Reshaping a nanobody against an ArsR-type protein

The target is an ArsR-type helix-turn-helix domain protein from Levilinea saccharolytica, and the sequence used here may be just one domain of it. The site spans a helical surface and the neighbouring strands and loops.

The target sequence is: MESSVFSSEDINQFARELKAISEPNRLLLLEKIIEGVQSNHDLGEALQIAPNLISHHLGVLREAGLVTVERDAHDARWVYYSPNPEALENLRQAFGAFCDPQRIQPRCPMGGPQAEDGPD

The starting binder is this nanobody: QVQLQESGGGSVQAGGSLRLSCVASGSIFNVLFLDWYRQAPGKQRELVAGITSLGRAEYGDFVKGRFTISRDNAKNTVYLQMDSLKPEDTAVYYCAALKELSIYDPEQYWGHGTQVTVSS

Predicted starting complex, target first:
């Protein structure tokens, strides 16, 4: 039975993704993007926070790889946000594997305050 | 807030190659794209290529296949490898950054440009 589900790099990437969604506004923002709210106008209307704060949160999600940005077909200064489906699937699988109750092991009786043949 | 410095322009014979470089500095969080634009005399400035911080590249319709954009995030430098150059590629090439100050306020920053001249 494996005690670790991650390589060193995979746990670091998992941690970066979790940190990116651990803020309530970022979690709500990602949910809206997943639901298909792609335009900056619609995102601004969906969330009740300042537009520069929304842009900051989008930057955090983008740098973690959870959302992608695309240019408008007619005006290269405008952008739209979409979820990154590969990143979301990888996160789903990692979270499921990490939190699987079936991997739970009994407490080791040799650990903690009653160590083997120890003074306690 | 973003400073951009191009280098690598010059004169080359048709069929030749050039590699342009652009160093970005300053406040680069939420720089969505680092881009190359070009402007020939009497023509409108046009997008040649753009790249995100995570390395996803896009190209203008007419230069796809001959030019390659890349970036080195450790150096905050974007490159344009231009192969199979034609006289019609003669233009001033500009490095640009698209930064999102808020979801309603995209802002472009421009370098000074570097001349590319392709002789018959």
């Amino acid at each position: 039975m494996e005690s670790s589900v991650f390589s060193s790099e995979d746990i670091n990437q998992f941690a970066r993704e979790l940190k990116a969604i651990s803020e309530p506004n970022r979690l709500l923002l990602l949910e809206k993007i997943i639901e298909g709210v792609q335009s900056n106008h619609d995102l601004g209307e969906a969330l009740q926070i300042a537009p520069n704060l929304i842009s900051h949160h989008l930057g955090v999600l983008r740098e973690a790889g959870l959302v992608t940005v695309e240019r408008d077909a007619h005006d290269a200064r405008w952008v739209y946000y979409s979820p990154n489906p590969e990143a979301l699937e990888n996160l789903r699988q990692a979270f499921g594997a990490f939190c699987d109750p079936q991997r739970i092991q009994p407490r080791c009786p040799m650990g903690g305050p009653q160590a083997e043949d120890g003074p306690d | 807030q973003v400073q951009l410095q191009e280098s690598g322009g010059g004169s080359v014979q048709a069929g030749g190659s050039l590699r342009l470089s652009c160093v970005a500095s300053g406040s680069i969080f939420n720089v969505l794209f680092l881009d190359w634009y070009r402007q020939a005399p009497g023509k409108q400035r046009e997008l040649v290529a753009g790249i995100t911080s995570l390395g996803r590249a896009e190209y203008g319709d007419f230069v796809k296949g001959r030019f390659t954009i890349s970036r080195d995030n450790a150096k905050n430098t974007v490159y344009l490898q231009m192969d199979s150059l034609k006289p019609e590629d003669t233009a001033v090439y500009y490095c640009a950054a698209l930064k999102e100050l808020s979801i309603y306020d995209p802002e472009q920053y421009w370098g000074h440009g570097t001349q590319v001249t392709v002789s018959s």

All structures and binding effects described here are computed, and none has been measured. Numbering runs sequentially along each chain, without an antibody scheme, and CDR1, CDR2 and CDR3 are the nanobody's binding loops.

What do I103W and Y104W do in CDR3? They bring a predicted loss against the starting design. Binder Ile103 rests against target Asn40, Pro51, Ile54 and Leu58, its backbone hydrogen bonded to Asn40 and Pro51. Tryptophan there keeps only the packing on Pro51, while binder Trp104 loses the tyrosine's contact with that proline. The larger rings probably fit poorly.

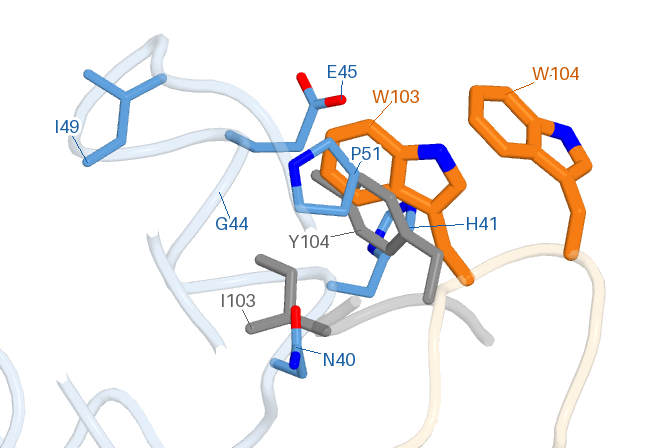
I103W and Y104W near target Asn40 and Pro51, the old binder laid onto the new pose, with old side chains gray, new ones orange and target residues blue. In every panel, a dashed line is a polar contact in that particular model; the text follows the consensus of the predictions, so the two can differ.

How about G50E in CDR2 with S102H in CDR3? This variant falls far behind in the prediction. Binder Gly50 originally grazes target Arg71, and binder Ser102 sits against target Pro51 and Asn52. Both swaps add bulk and may crowd the interface, but the model finds no reliable pose to confirm that.

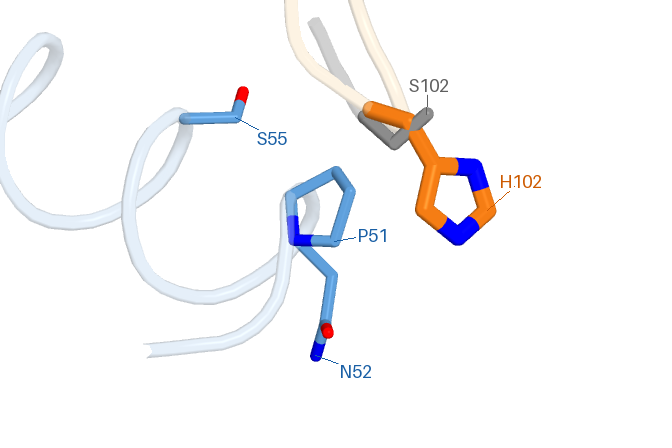
S102H beside target Pro51, Asn52 and Ser55.

What happens with F33Y in CDR1 and L98F in CDR3? The pair is much less likely to bind, by the model. In the starting design, Phe33 lies on target Val69 and Arg71, and binder Leu98 on target Arg77. An added hydroxyl can be costly to bury and a ring needs room, but with the variant's placement uncertain, these remain guesses.

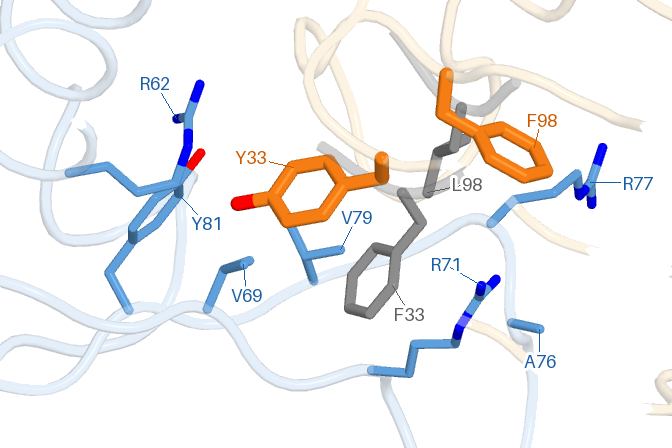
F33Y and L98F laid onto the earlier design's pose, near target Val69, Arg71 and Arg77.

How do L32F and D35S fare in CDR1? They underperform badly in silico. Binder Leu32 had been nestled against target Arg62 and Val79, and binder Asp35 formed a salt bridge with target Arg71. Serine cannot supply that charge, and phenylalanine may be too big. No dependable pose emerges to separate these explanations.

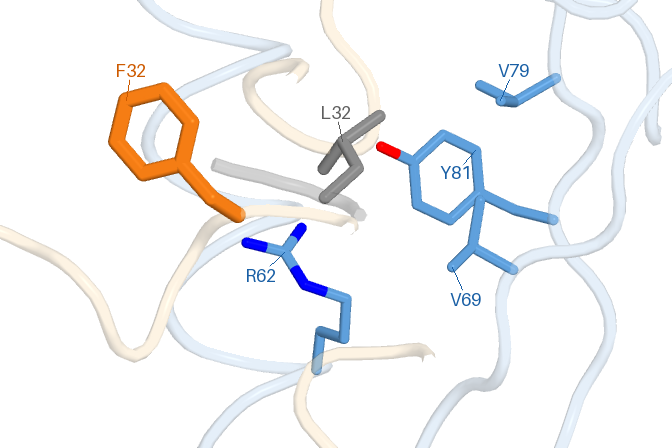
L32F laid onto the earlier design's pose, near target Arg62, Val69 and Val79.

What about D35E with I103L? The predicted loss is large. Glutamate keeps the charge that binder Asp35 offers target Arg71 but reaches farther, and leucine moves the branch point of the side chain facing target Pro51 and Ile54. The model cannot place this variant with confidence, which suggests that exact shape matters at one or both positions.

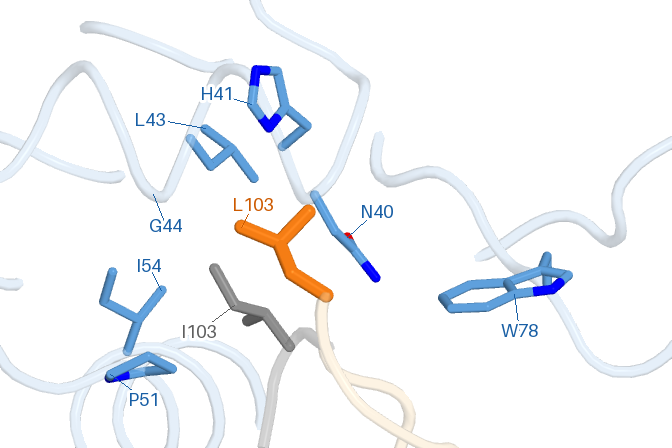
I103L laid onto the earlier design's pose, among target Asn40, Pro51 and Ile54.

Where do L32V and F33Y lead? They come out far behind in the prediction. Valine shortens the binder side chain that reaches target Arg62 and Val79, while tyrosine adds a polar tip to the ring on target Val69 and Arg71. The resulting pose is too uncertain to read, and because F33Y again comes with a partner, its own cost is unknown.

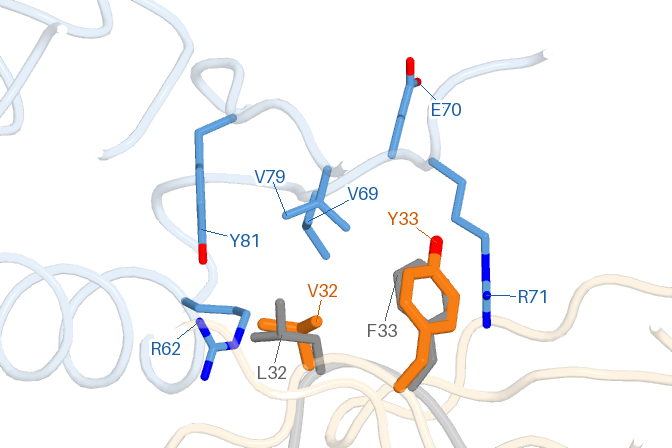
F33Y and L32V near target Arg62, Val69, Arg71 and Val79.

What follows from L101S and S102P in CDR3? The variant is less likely to bind, by the model. Binder position 101 only brushes the target before and after. Proline at 102 keeps the serine's contact with target Asn52 but loses Pro51, and farther off, binder Phe29 leaves target His56. Proline's restricted backbone may shift how the loop seats the nanobody.

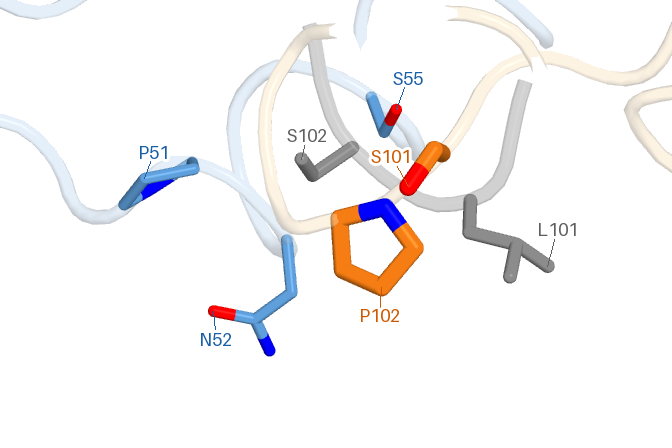
S102P and L101S beside target Pro51, Asn52 and Ser55.

What do T52N in CDR2 and E100M in CDR3 bring? They give a predicted gain, and this variant replaces the start as the best design so far. Binder Thr52 hardly reaches target Val69, whereas asparagine hydrogen bonds to its backbone. Methionine gives up the glutamate's hydrogen bonds to target Ser55 and Tyr81 and leans on Asn40. Binder Leu32, Phe33 and Leu54 also gain packing along the target strand from Thr68 to Glu70. That closer fit may outweigh the lost bonds, though neither swap can be credited alone.

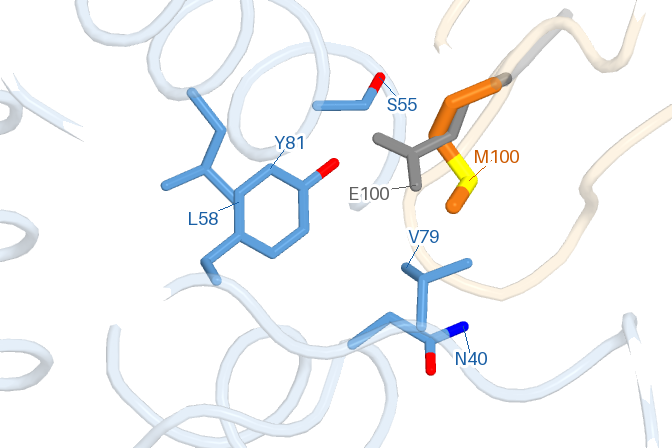
E100M among target Asn40, Ser55 and Tyr81.

Building on that, what do S53N, S102T and P106L change? The prediction is about level, so they are not kept. In CDR2, Ser53 only skims target Arg62, while asparagine hydrogen bonds to target Thr68 and the backbones of Arg62 and Val67. In CDR3, threonine adds packing on target Asn52, but leucine meets target Arg77 more lightly than proline did. Binder Ile103 also loses some packing, so the changes may cancel.

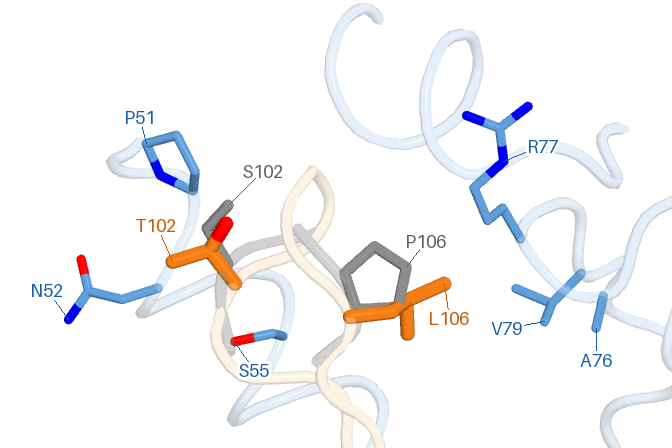
S102T and P106L near target Pro51, Asn52 and Arg77.

And S53N with D105E? This is another predicted tie, and the best design so far stands. Binder Asn53 again bonds to target Thr68 and the Arg62 backbone, while binder Asn30 loses its bond to Arg62. Neither acid at CDR3 position 105 makes lasting contact. New hydrogen bonds need not bring a net benefit, perhaps because polar groups must give up water to form them.

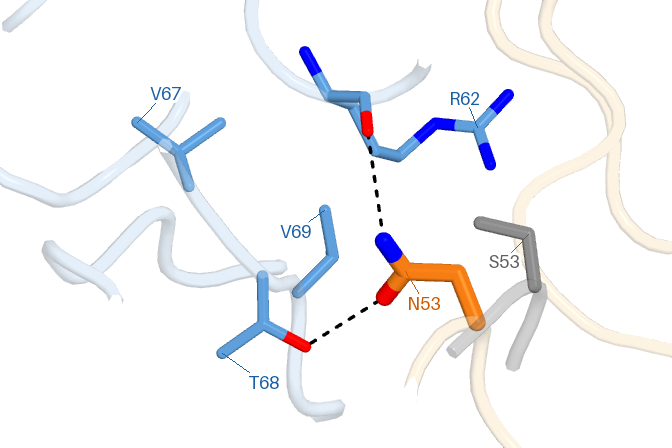
S53N beside target Arg62, Val67 and Thr68.

How do V31I, E58T and P106L, one in each loop, compare? They outperform the best design so far in silico, and all are carried forward. Binder residue 31 still only grazes target Arg62, threonine drops the salt bridge from binder Glu58 to target Arg71, and leucine takes over proline's packing on target Arg77. These contacts do not explain the gain. It may be indirect, since binder Asn52 now hydrogen bonds to target Thr68 and Glu70, and binder Leu54 reaches target Asn84.

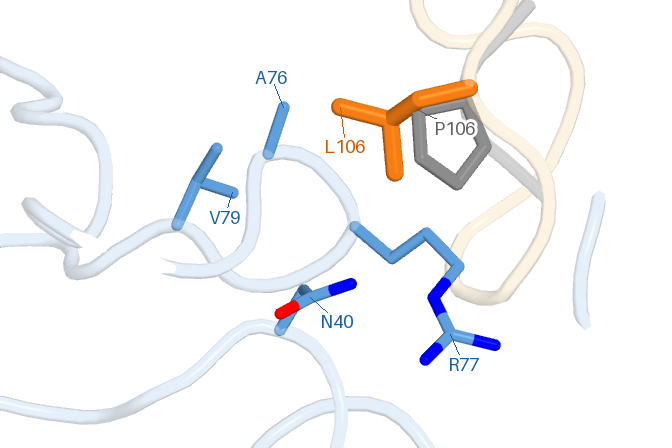
P106L near target Ala76, Arg77 and Val79.

What comes of adding L32H and S102W? The result is a large predicted loss. Binder Leu32 had been packed among target Arg62, Val69 and Val79, and binder Ser102 against target Pro51 and Asn52. Histidine is polar for that largely greasy patch, and tryptophan may be too bulky for its spot, though there is no trustworthy pose to check.

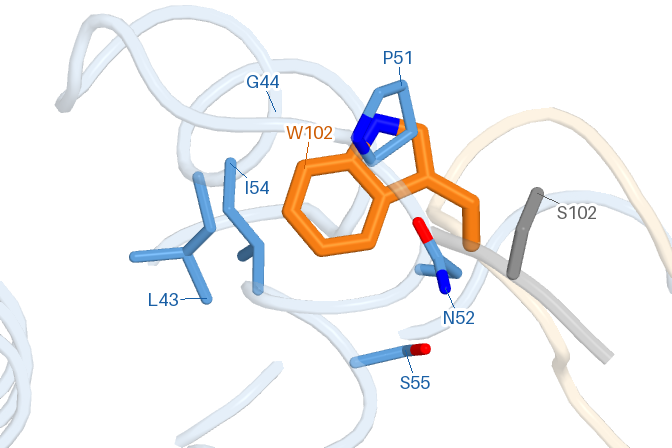
S102W laid onto the earlier design's pose, near target Pro51, Asn52 and Ile54.

What about N30S, I103W and Y104Q together? They make binding far less likely, by the model. In the best design so far, Asn30 hydrogen bonds to target Arg62 and the Ser55 backbone, and binder Ile103 tucks against target Leu43, Pro51 and Ile54. Binder Tyr104 by now lies on target His41, Gly44 and Pro51, bonding to Glu45 and the Gly44 backbone. The variant has no convincing pose, plausibly because several anchors change at once.

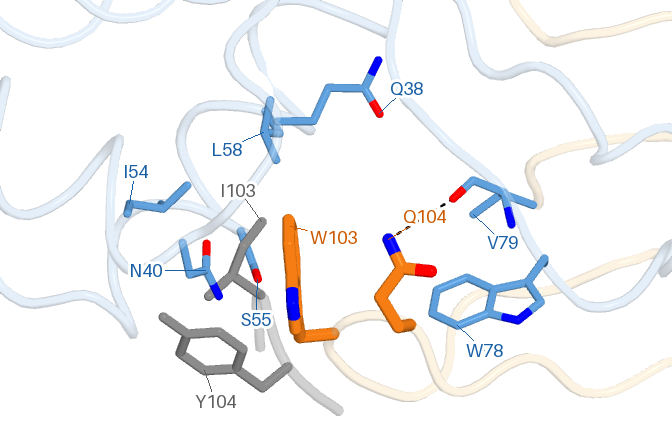
I103W and Y104Q with target Asn40, Ile54, Leu58 and Trp78.

What if N52T and M100E restore their starting residues alongside Y104D? The variant lands far behind in the prediction. Glutamate regains its bonds to target Ser55 and Tyr81, but threonine loses the asparagine's bonds to target Thr68 and Glu70. Aspartate forfeits the tyrosine's contacts and merely brushes target Asn40. Its charge may also be unwelcome near target Glu45.

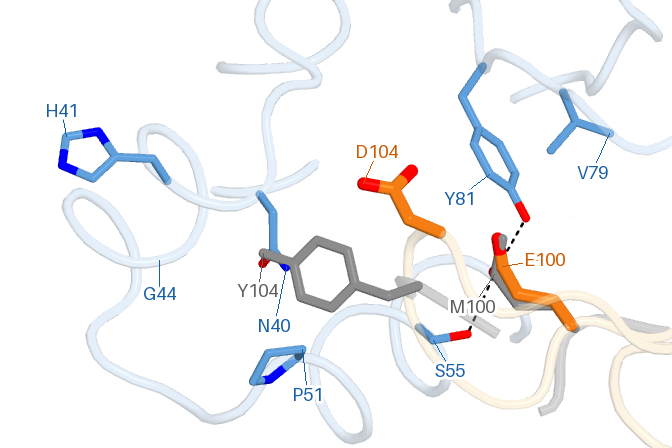
M100E and Y104D near target Asn40, His41, Ser55 and Tyr81.

How does CDR1 respond to N30T, L32V and F33T? It suffers a steep predicted loss. Binder Thr30 lacks the asparagine's bonds to target Ser55 and Arg62. Binder Val32 holds target Val69 but lets go of Arg62 and Val79, and binder Thr33 scarcely meets the strand that phenylalanine covered. New contacts appear, including binder Tyr37 with target Arg71, but they seem unable to compensate for the shorter side chains.

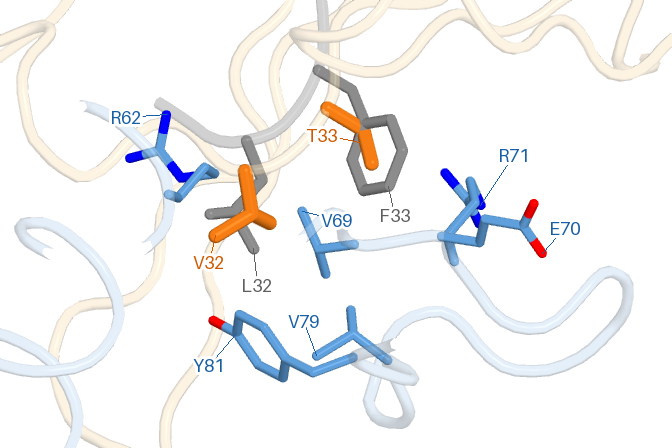
L32V and F33T facing target Arg62, Val69, Arg71 and Val79.

What is the effect of I31V with R56I? The pair underperforms by a wide margin in silico. Binder position 31 stays in glancing contact with target Arg62. In CDR2, isoleucine removes the salt bridge from Arg56 to target Glu70, and binder Asn52 loses its bond to that glutamate too. Binder Tyr104 also sheds contacts. Depriving target Glu70 of these partners is a plausible cause, although R56I is not tested alone.

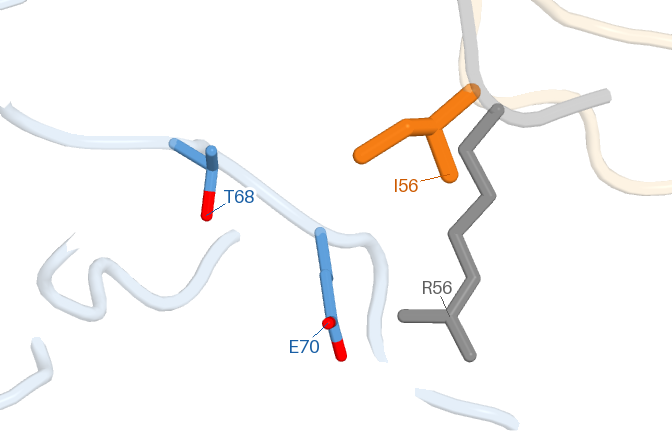
R56I beside target Thr68 and Glu70.

How do F33W, R56H and Y104H turn out? They trail far behind in the prediction. Tryptophan keeps the phenylalanine's packing on target Glu70 and Arg71 and bonds to the Val69 backbone. Binder His56 offers target Glu70 a hydrogen bond in place of a salt bridge, and binder His104 retains only the contact with target Pro51. The histidines probably lack the charge or reach of the residues they replace.

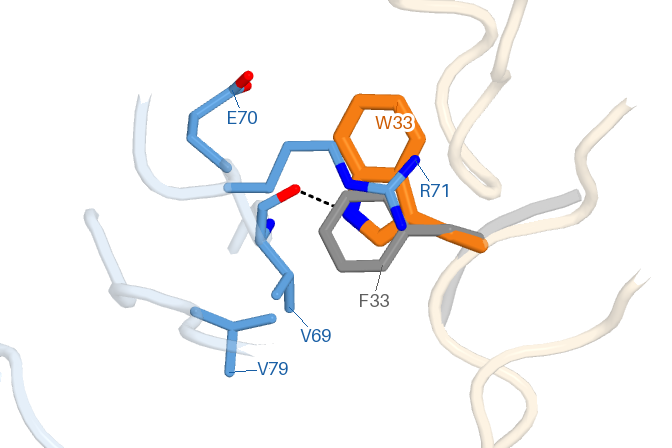
F33W against target Val69, Glu70 and Arg71.

The best design overall carries V31I, T52N, E58T, E100M and P106L. It comes out far ahead of the start in the prediction, with a confidently modelled interface.

Its sequence is: QVQLQESGGGSVQAGGSLRLSCVASGSIFNILFLDWYRQAPGKQRELVAGINSLGRATYGDFVKGRFTISRDNAKNTVYLQMDSLKPEDTAVYYCAALKMLSIYDLEQYWGHGTQVTVSS

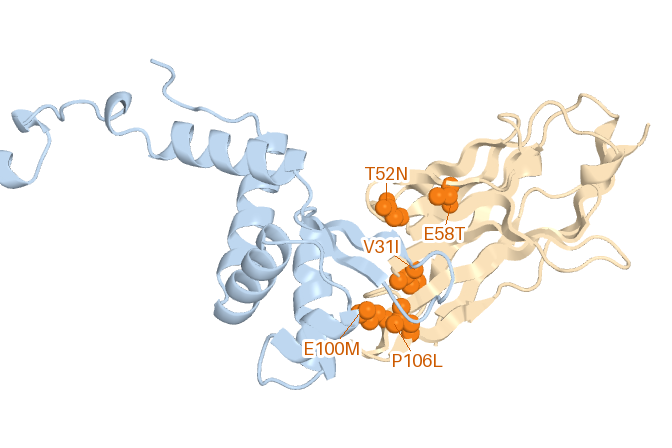
The whole final complex, with the target pale blue, the binder pale orange and side chains that differ from the start as orange spheres.

On the target's helices, the predictions favor isoleucine at binder position 103, fitted among target Asn40, Leu43, Pro51 and Ile54, and tyrosine at 104, able both to pack and to hydrogen bond around target Gly44 and Glu45. A small serine or threonine suits binder position 102. Binder Met100 and Leu106 add packing on target Ser55 and Arg77, while binder Phe29 covers target His56 and Gly59, and binder Asn30 bonds to target Ser55 and Arg62.

Along the strands, the predictions favor hydrophobic Leu32 and Phe33 on the binder, gathered around target Val69, with complementary polar groups nearby. Binder Asp35 pairs with target Arg71, binder Arg56 with target Glu70, and binder Asn52 with target Thr68 and Glu70, while binder Leu54 packs alongside.

The modelled losses argue against resizing binder residues 32 and 33, putting large rings at 102 or 103, replacing Tyr104, or removing the charges at 35 and 56. Even conservative swaps can be costly, whereas the salt bridge from binder position 58 appears dispensable. Because every variant combines swaps, these preferences are inferences from the overall pattern.